Researcher: The target is glutamate racemase from Treponema pallidum subsp. pallidum.

Target sequence: MSDRREQFQYAFLDSGIGGLPYAHALRVRVPEASLVYVADRVYFPYGNKSSAQIIARASAVLQKVQTNFSPHIVVLACNSMSVNALEFLRAQVSVPVVGVVPAIKQAVACSHKKHIGVLATQCTITHPYTACLRAQFGAGCVFQMRADARLIECLERGLIFEVEDMQREAVARSVMPFQEAGVDVLVLACTHFVHVRHLFQDCVGTSCTVVDSLEGVVRRTLRLCPPQSQLRGNAACYVTGARDAVCAARYARYAQHFGLRWAGFLDV

Starting nanobody, numbered sequentially along the chain: EVQLVESGGGLVQAGESLRLSCAASGSIGVILFMGWYRQPPGKQREGVAAIDMLNITAYAESVKGRFAISKANAKNTVYLQMNSLRPEDTAVYYCKVTTLTGHYWGQGTQVTVSS

The two are predicted to dock like this:
Amino acid sequence: MSDRREQFQYAFLDSGIGGLPYAHALRVRVPEASLVYVADRVYFPYGNKSSAQIIARASAVLQKVQTNFSPHIVVLACNSMSVNALEFLRAQVSVPVVGVVPAIKQAVACSHKKHIGVLATQCTITHPYTACLRAQFGAGCVFQMRADARLIECLERGLIFEVEDMQREAVARSVMPFQEAGVDVLVLACTHFVHVRHLFQDCVGTSCTVVDSLEGVVRRTLRLCPPQSQLRGNAACYVTGARDAVCAARYARYAQHFGLRWAGFLDV
Amino acid sequence: EVQLVESGGGLVQAGESLRLSCAASGSIGVILFMGWYRQPPGKQREGVAAIDMLNITAYAESVKGRFAISKANAKNTVYLQMNSLRPEDTAVYYCKVTTLTGHYWGQGTQVTVSS
């Protein structure tokens, strides 16, 4: 089990399930894409960790991924990981590393009222990178920045498998402050929220546009690393940490839902 | 446009120290990340040391404990203090600066460590 070395062209890293829609979206565009998804479940959630902790942890996961899977490109499918660790990880490897950053430039271009909401982790909101994005691209805009760790936890625990009314209620609570503020663009700046993007859009209605980075990240990934036919189509999901039957059952269900083979645990 | 000027390279004996500096000028904007890379003779360029907006630093394993990166934000300058130099540290050292708009590299400065 631990001795298997598989080669994948694309590697997607996240702290939990947030990156799965990104890996899935790549596979929708390239059905035979060879990819591995790795969740650093041991350190979930990244959104409440220090920058130093995130950098150290992401570096350890990246080294294991390089050793075991030899990917041609790495996607950090986690906003918290990207804003904290992207450049440090780029310095450690010779292959391209693509990040998921808050789509503030796109949001400013979309906004007519220049009143923009951003839903993220506290870590992402407070990072100076996010303030720099607003300063560079968001002149003349008012930003409402909010964290919702509860919704992230609910999503991680399987909210997408619950009845739709439960999902809509959880999203509505998260959206309400932005509706009260009158934003006309809502940025989903945590990859977990992409799982329920459609519910966010339903909830805000036609007066507000929901924006994320999914399509742009997938296009950039494929541009930097076009699919290669010599790598066999294989889509696998690993999580970090020691074997755990509850964790295994949860991630096997998520892997099946997104069309990935549940492949087990990585010792990181 | 951003321009990087590296200085401080040279020839030294094993065990000695050097301090590299890299000053950024031009339309810099916000600097997200500053780092040092090196290209040893006949090898690929590799990361050596880095520092970000939060002053978090990282080092290649081969230089931990011997090299120290620092910066002077008011001068848009990054430094690499290289102590206990070894012949295998011989390389062209490059400064890299990352902004919201792109990645910029210096022209490189030669460091040669003789035994």

Modeller: All structures and binding outcomes here are computed predictions rather than measurements.

Researcher: What does A58L, in the binder's CDR2, do?

Modeller: It is predicted to boost binding. Alanine touches only the target's F88, while leucine keeps that contact and also reaches Q92. The longer hydrophobic side chain probably covers more of this helical surface. This variant becomes the reference, the design on which further substitutions are made.

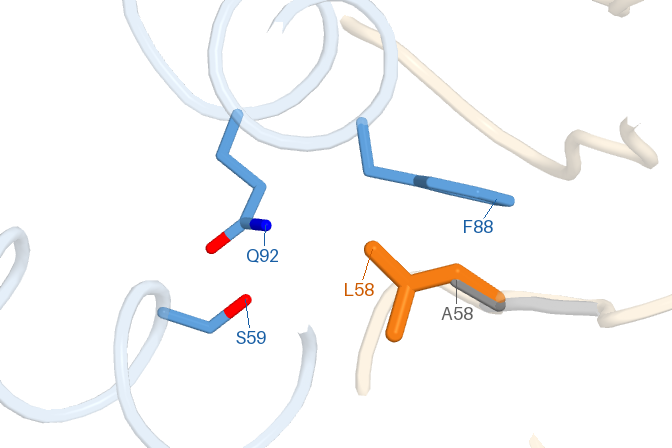
A58L is shown beside target S59, F88 and Q92, with the old side chain gray, the new one orange and target residues blue. These views use one predicted model apiece and draw its polar contacts as dashes; only those that persist from model to model count as bonds in the text.

Researcher: And D52L in CDR2 together with H103Q in CDR3?

Modeller: That variant is far less likely to bind, by the model. In the reference, binder D52 lies against target F88, and binder H103 hydrogen-bonds to target R90. The variant has no reliable placement on the target, so its contacts are unknown, and neither substitution can be singled out.

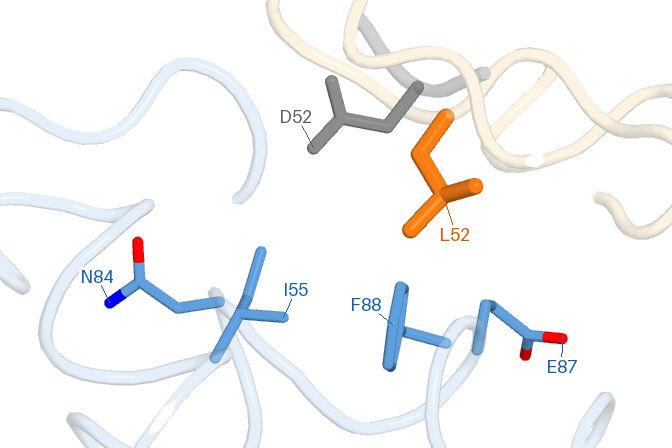
D52L is shown with target I55, N84, E87 and F88.

Researcher: How does I56Y in CDR2 fare?

Modeller: The nanobody is predicted to bind much more weakly. Its isoleucine nestles among target S51, A52, I55 and F88, a largely nonpolar patch. With tyrosine, the model cannot settle on a bound arrangement. My inference is that the large, rigid ring does not fit there.

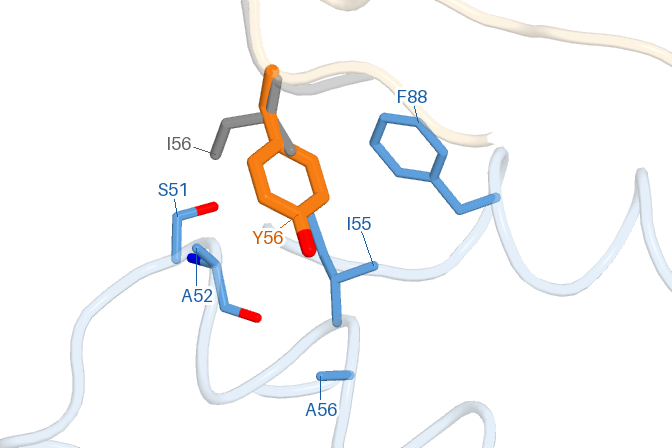
I56Y is laid onto the reference pose, near target S51, A52, I55 and F88.

Researcher: What about L32F in CDR1 with T57S in CDR2?

Modeller: Together they are predicted to diminish binding. Phenylalanine meets target Y129 as leucine does, and serine, like threonine, only grazes target F88. Elsewhere, binder T98 loses its hydrogen bond to target E87. That may reflect a small shift across the interface, but it cannot be assigned to either substitution.

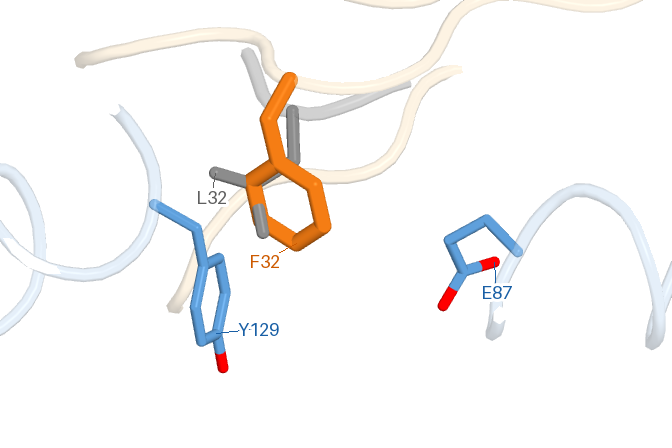
L32F appears beside target E87 and Y129.

Researcher: Back at binder position 56, what happens with I56M?

Modeller: Binding is predicted to be weaker. Methionine retains the contacts with target A52, I55 and F88 but loses S51, while binder M53 gains a contact with target C132. A compact, branched side chain may suit this patch better than a long, flexible one. The reference still carries only A58L.

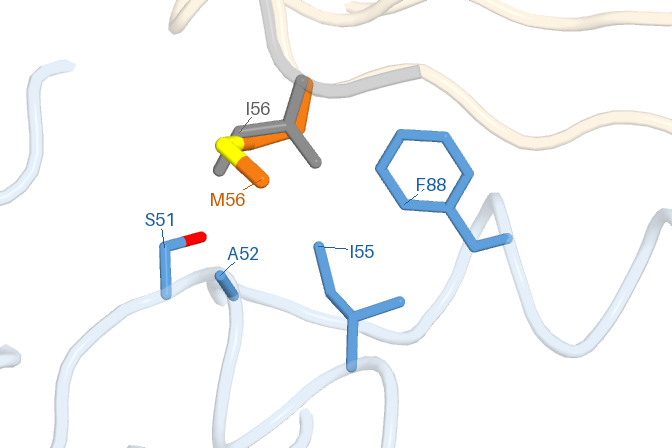
I56M is shown among target S51, A52, I55 and F88.

Researcher: Suppose V30P in CDR1 is paired with L54E in CDR2.

Modeller: By the model, binding becomes far less likely. In the reference, binder V30 touches target C132, and binder L54 rests against target H127 and P128. The variant's position is too uncertain to read contacts from. Proline could distort the loop, or glutamate could put a charge where a nonpolar group fits, and the pair does not separate these possibilities.

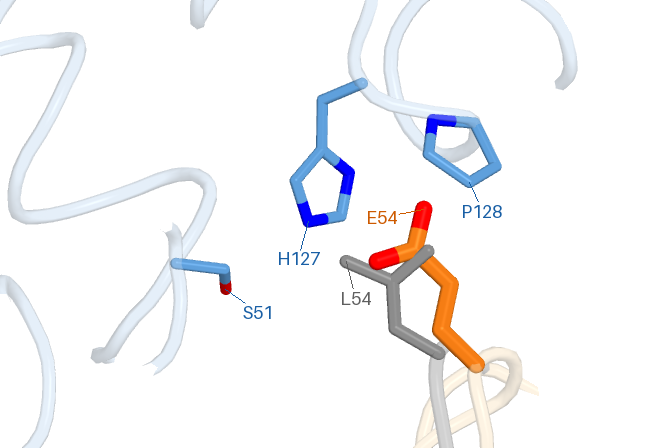
L54E is overlaid on the reference pose with target S51, H127 and P128.

Researcher: What comes of I56V and L58Y, both in CDR2?

Modeller: They are predicted to diminish binding sharply. Both original residues touch target F88, with isoleucine also meeting S51, A52 and I55, and leucine meeting Q92. No dependable complex emerges for the variant. Valine removes a little bulk and tyrosine adds a broad ring, so either might upset the fit around F88.

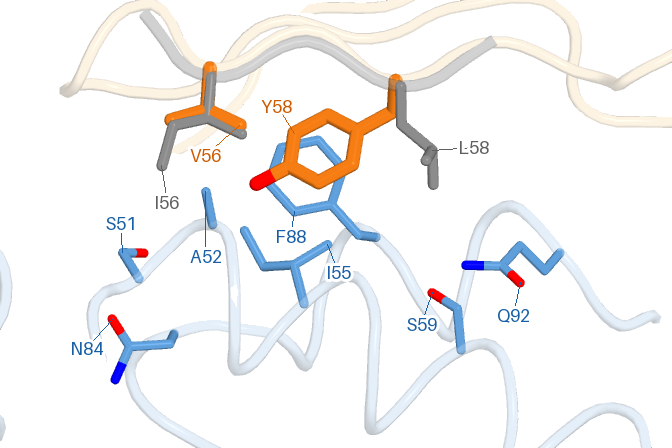
I56V and L58Y are laid onto the reference pose, near target A52, I55, F88 and Q92.

Researcher: What is the effect of T98V in CDR3?

Modeller: This variant is predicted to bind more tightly. Valine has nearly the shape of threonine, with a methyl in place of the hydroxyl, so it stays against target E87 but gives up the hydrogen bond. Binder H103 now hydrogen-bonds to E87, and the binder's framework G47 forms a backbone-to-backbone hydrogen bond with target A91. Those gains plausibly outweigh the loss. T98V joins A58L in the reference.

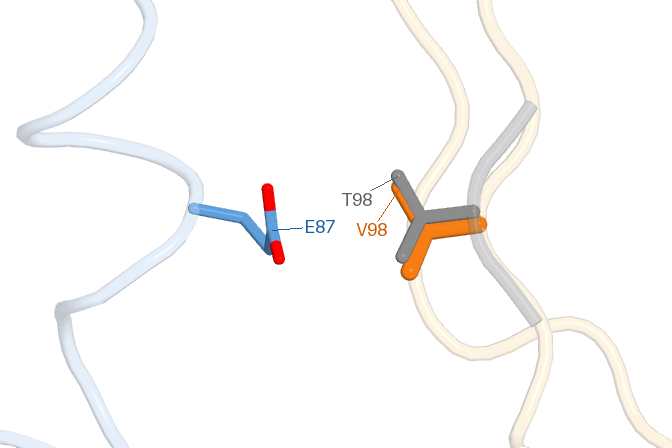
T98V is shown next to target E87.

Researcher: And the CDR2 pair D52S and I56L?

Modeller: The model makes that variant much less likely to bind. Both binder positions adjoin target F88 in the reference, but the new side chains cannot be placed with confidence. Serine removes a charge, and leucine moves the branch point away from the backbone, perhaps fitting poorly beside target A52 and I55. Either or both could be responsible.

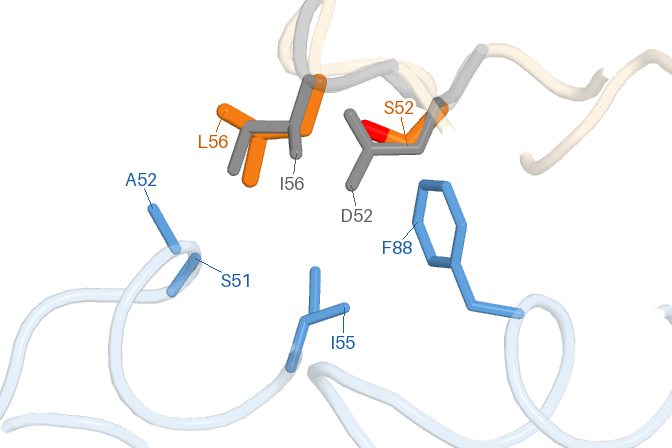
I56L and D52S appear with target S51, A52, I55 and F88.

Researcher: What does F33V do in CDR1?

Modeller: Predicted binding is about the same. Phenylalanine spans target E87 and F88, whereas valine reaches only E87, and the backbone bond between binder G47 and target A91 disappears. The contacts do not explain why these losses cost so little. The reference keeps F33.

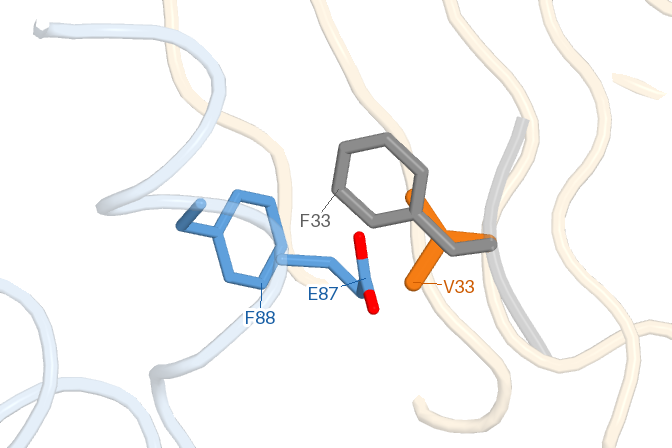
F33V is shown beside target E87 and F88.

Researcher: How about L100R in CDR3?

Modeller: It is predicted to diminish binding greatly. Leucine sits among target Y129, C132, L133 and Q136, a mostly hydrophobic helical surface. The arginine variant yields no trustworthy pose. A long, charged side chain would probably be costly to bury there.

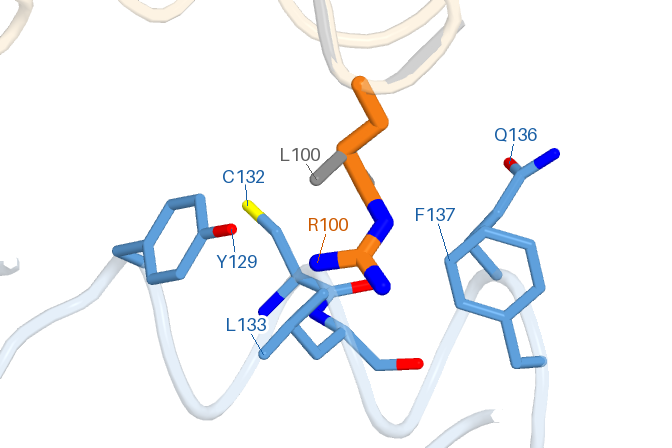
L100R is superimposed on the reference pose, near target Y129, C132, L133 and Q136.

Researcher: Returning to CDR1, what about F33L?

Modeller: That variant is predicted to bind more weakly. Leucine still touches target E87 and F88, but binder G47 loses its bond to target A91, and binder K96 loses its salt bridge to E87. The smaller valine is tolerated, so the missing ring alone cannot be the reason. The salt bridge, which survives with valine, may be part of the difference.

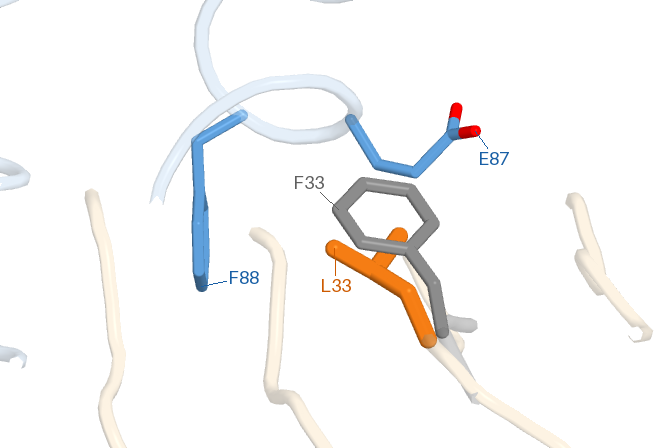
F33L appears with target E87 and F88.

Researcher: What follows from M53F in CDR2?

Modeller: Binding is far less likely, according to the model. Methionine lies along target H127 and P128 in the reference, and the variant has no clear binding geometry. A rigid aromatic ring may be too bulky for this spot, where a target loop enters a helix.

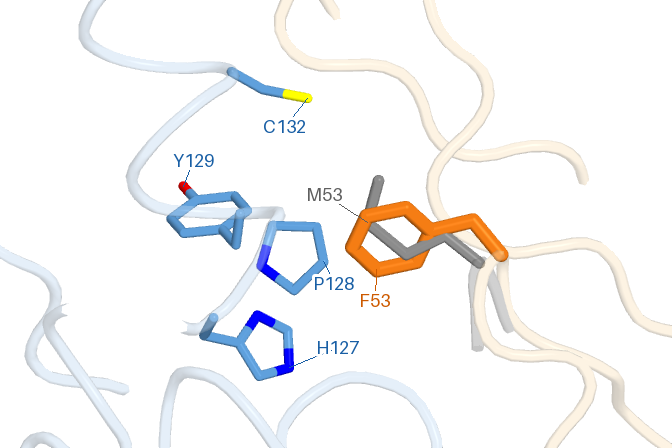
M53F is shown with target H127, P128, Y129 and C132.

Researcher: And M53I combined with I56V, in the same binder loop?

Modeller: The pair is predicted to boost binding. Isoleucine keeps target P128 but no longer touches H127, and valine keeps target A52, I55 and F88 but not S51. These lost contacts do not explain the gain. Compact, beta-branched residues may seat the loop better, though neither can be credited alone. Both enter the reference. Valine's presence here also casts suspicion on L58Y in the earlier pair, although the surrounding sequence differs.

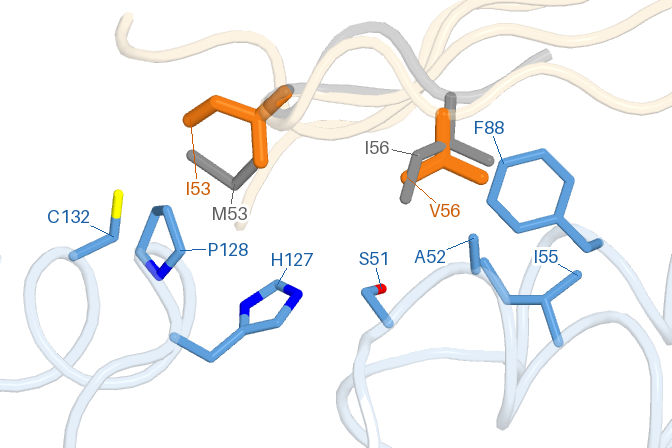
I56V and M53I are shown with target A52, I55, F88, H127 and P128.

Researcher: What does A50W in CDR2 do?

Modeller: It leaves predicted binding essentially unchanged. Tryptophan keeps alanine's contact with target F88 and extends to A91. Meanwhile, the binder's framework Y37 loses touch with A91, and binder K96 loses its salt bridge to target E87. The gain and losses may cancel, and the reference retains alanine.

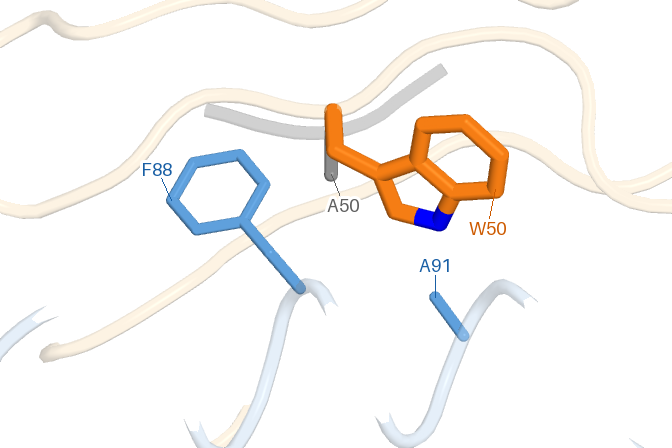
A50W appears beside target F88 and A91.

Researcher: Which design comes out best overall?

Modeller: The one carrying M53I, V56 from I56V, A58L and T98V. By the model, it is far more likely to bind than the starting nanobody, and its interface is predicted with confidence.

Final sequence: EVQLVESGGGLVQAGESLRLSCAASGSIGVILFMGWYRQPPGKQREGVAAIDILNVTLYAESVKGRFAISKANAKNTVYLQMNSLRPEDTAVYYCKVVTLTGHYWGQGTQVTVSS

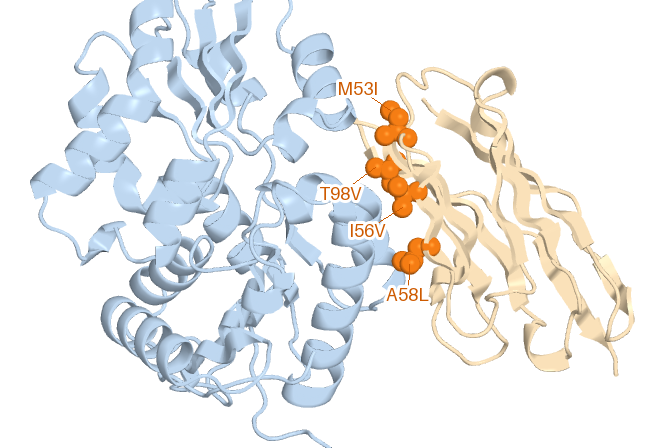
The whole final complex is shown with the target pale blue, the binder pale orange and side chains that differ from the start as orange spheres.

Researcher: So what does this target want from a binder?

Modeller: The predictions favor closely fitting, mostly aliphatic side chains on two patches. Target F88 is surrounded by binder F33, A50, D52, V56 and L58, with a beta-branched residue favored at 56 and leucine at 58. The target's stretch from H127 to Q136 is covered by binder V30, L32, I53, L54 and L100. Polar contacts complete the interface: binder K96 pairs with target E87, binder H103 hydrogen-bonds to target E87 and R90, and the backbone of binder G47 bonds to that of target A91. Binder position 98 does better with nonpolar valine than with threonine, even beside E87.

The predictions argue against phenylalanine at binder position 53, tyrosine or methionine at 56, arginine at 100 and leucine at 33. Substitutions such as L54E, D52L and L58Y are suspect, but appear only in pairs. Valine at 33 and tryptophan at 50 are tolerated without benefit, so the modelled preference seems to be for side chains of the matching shape more than for extra bulk.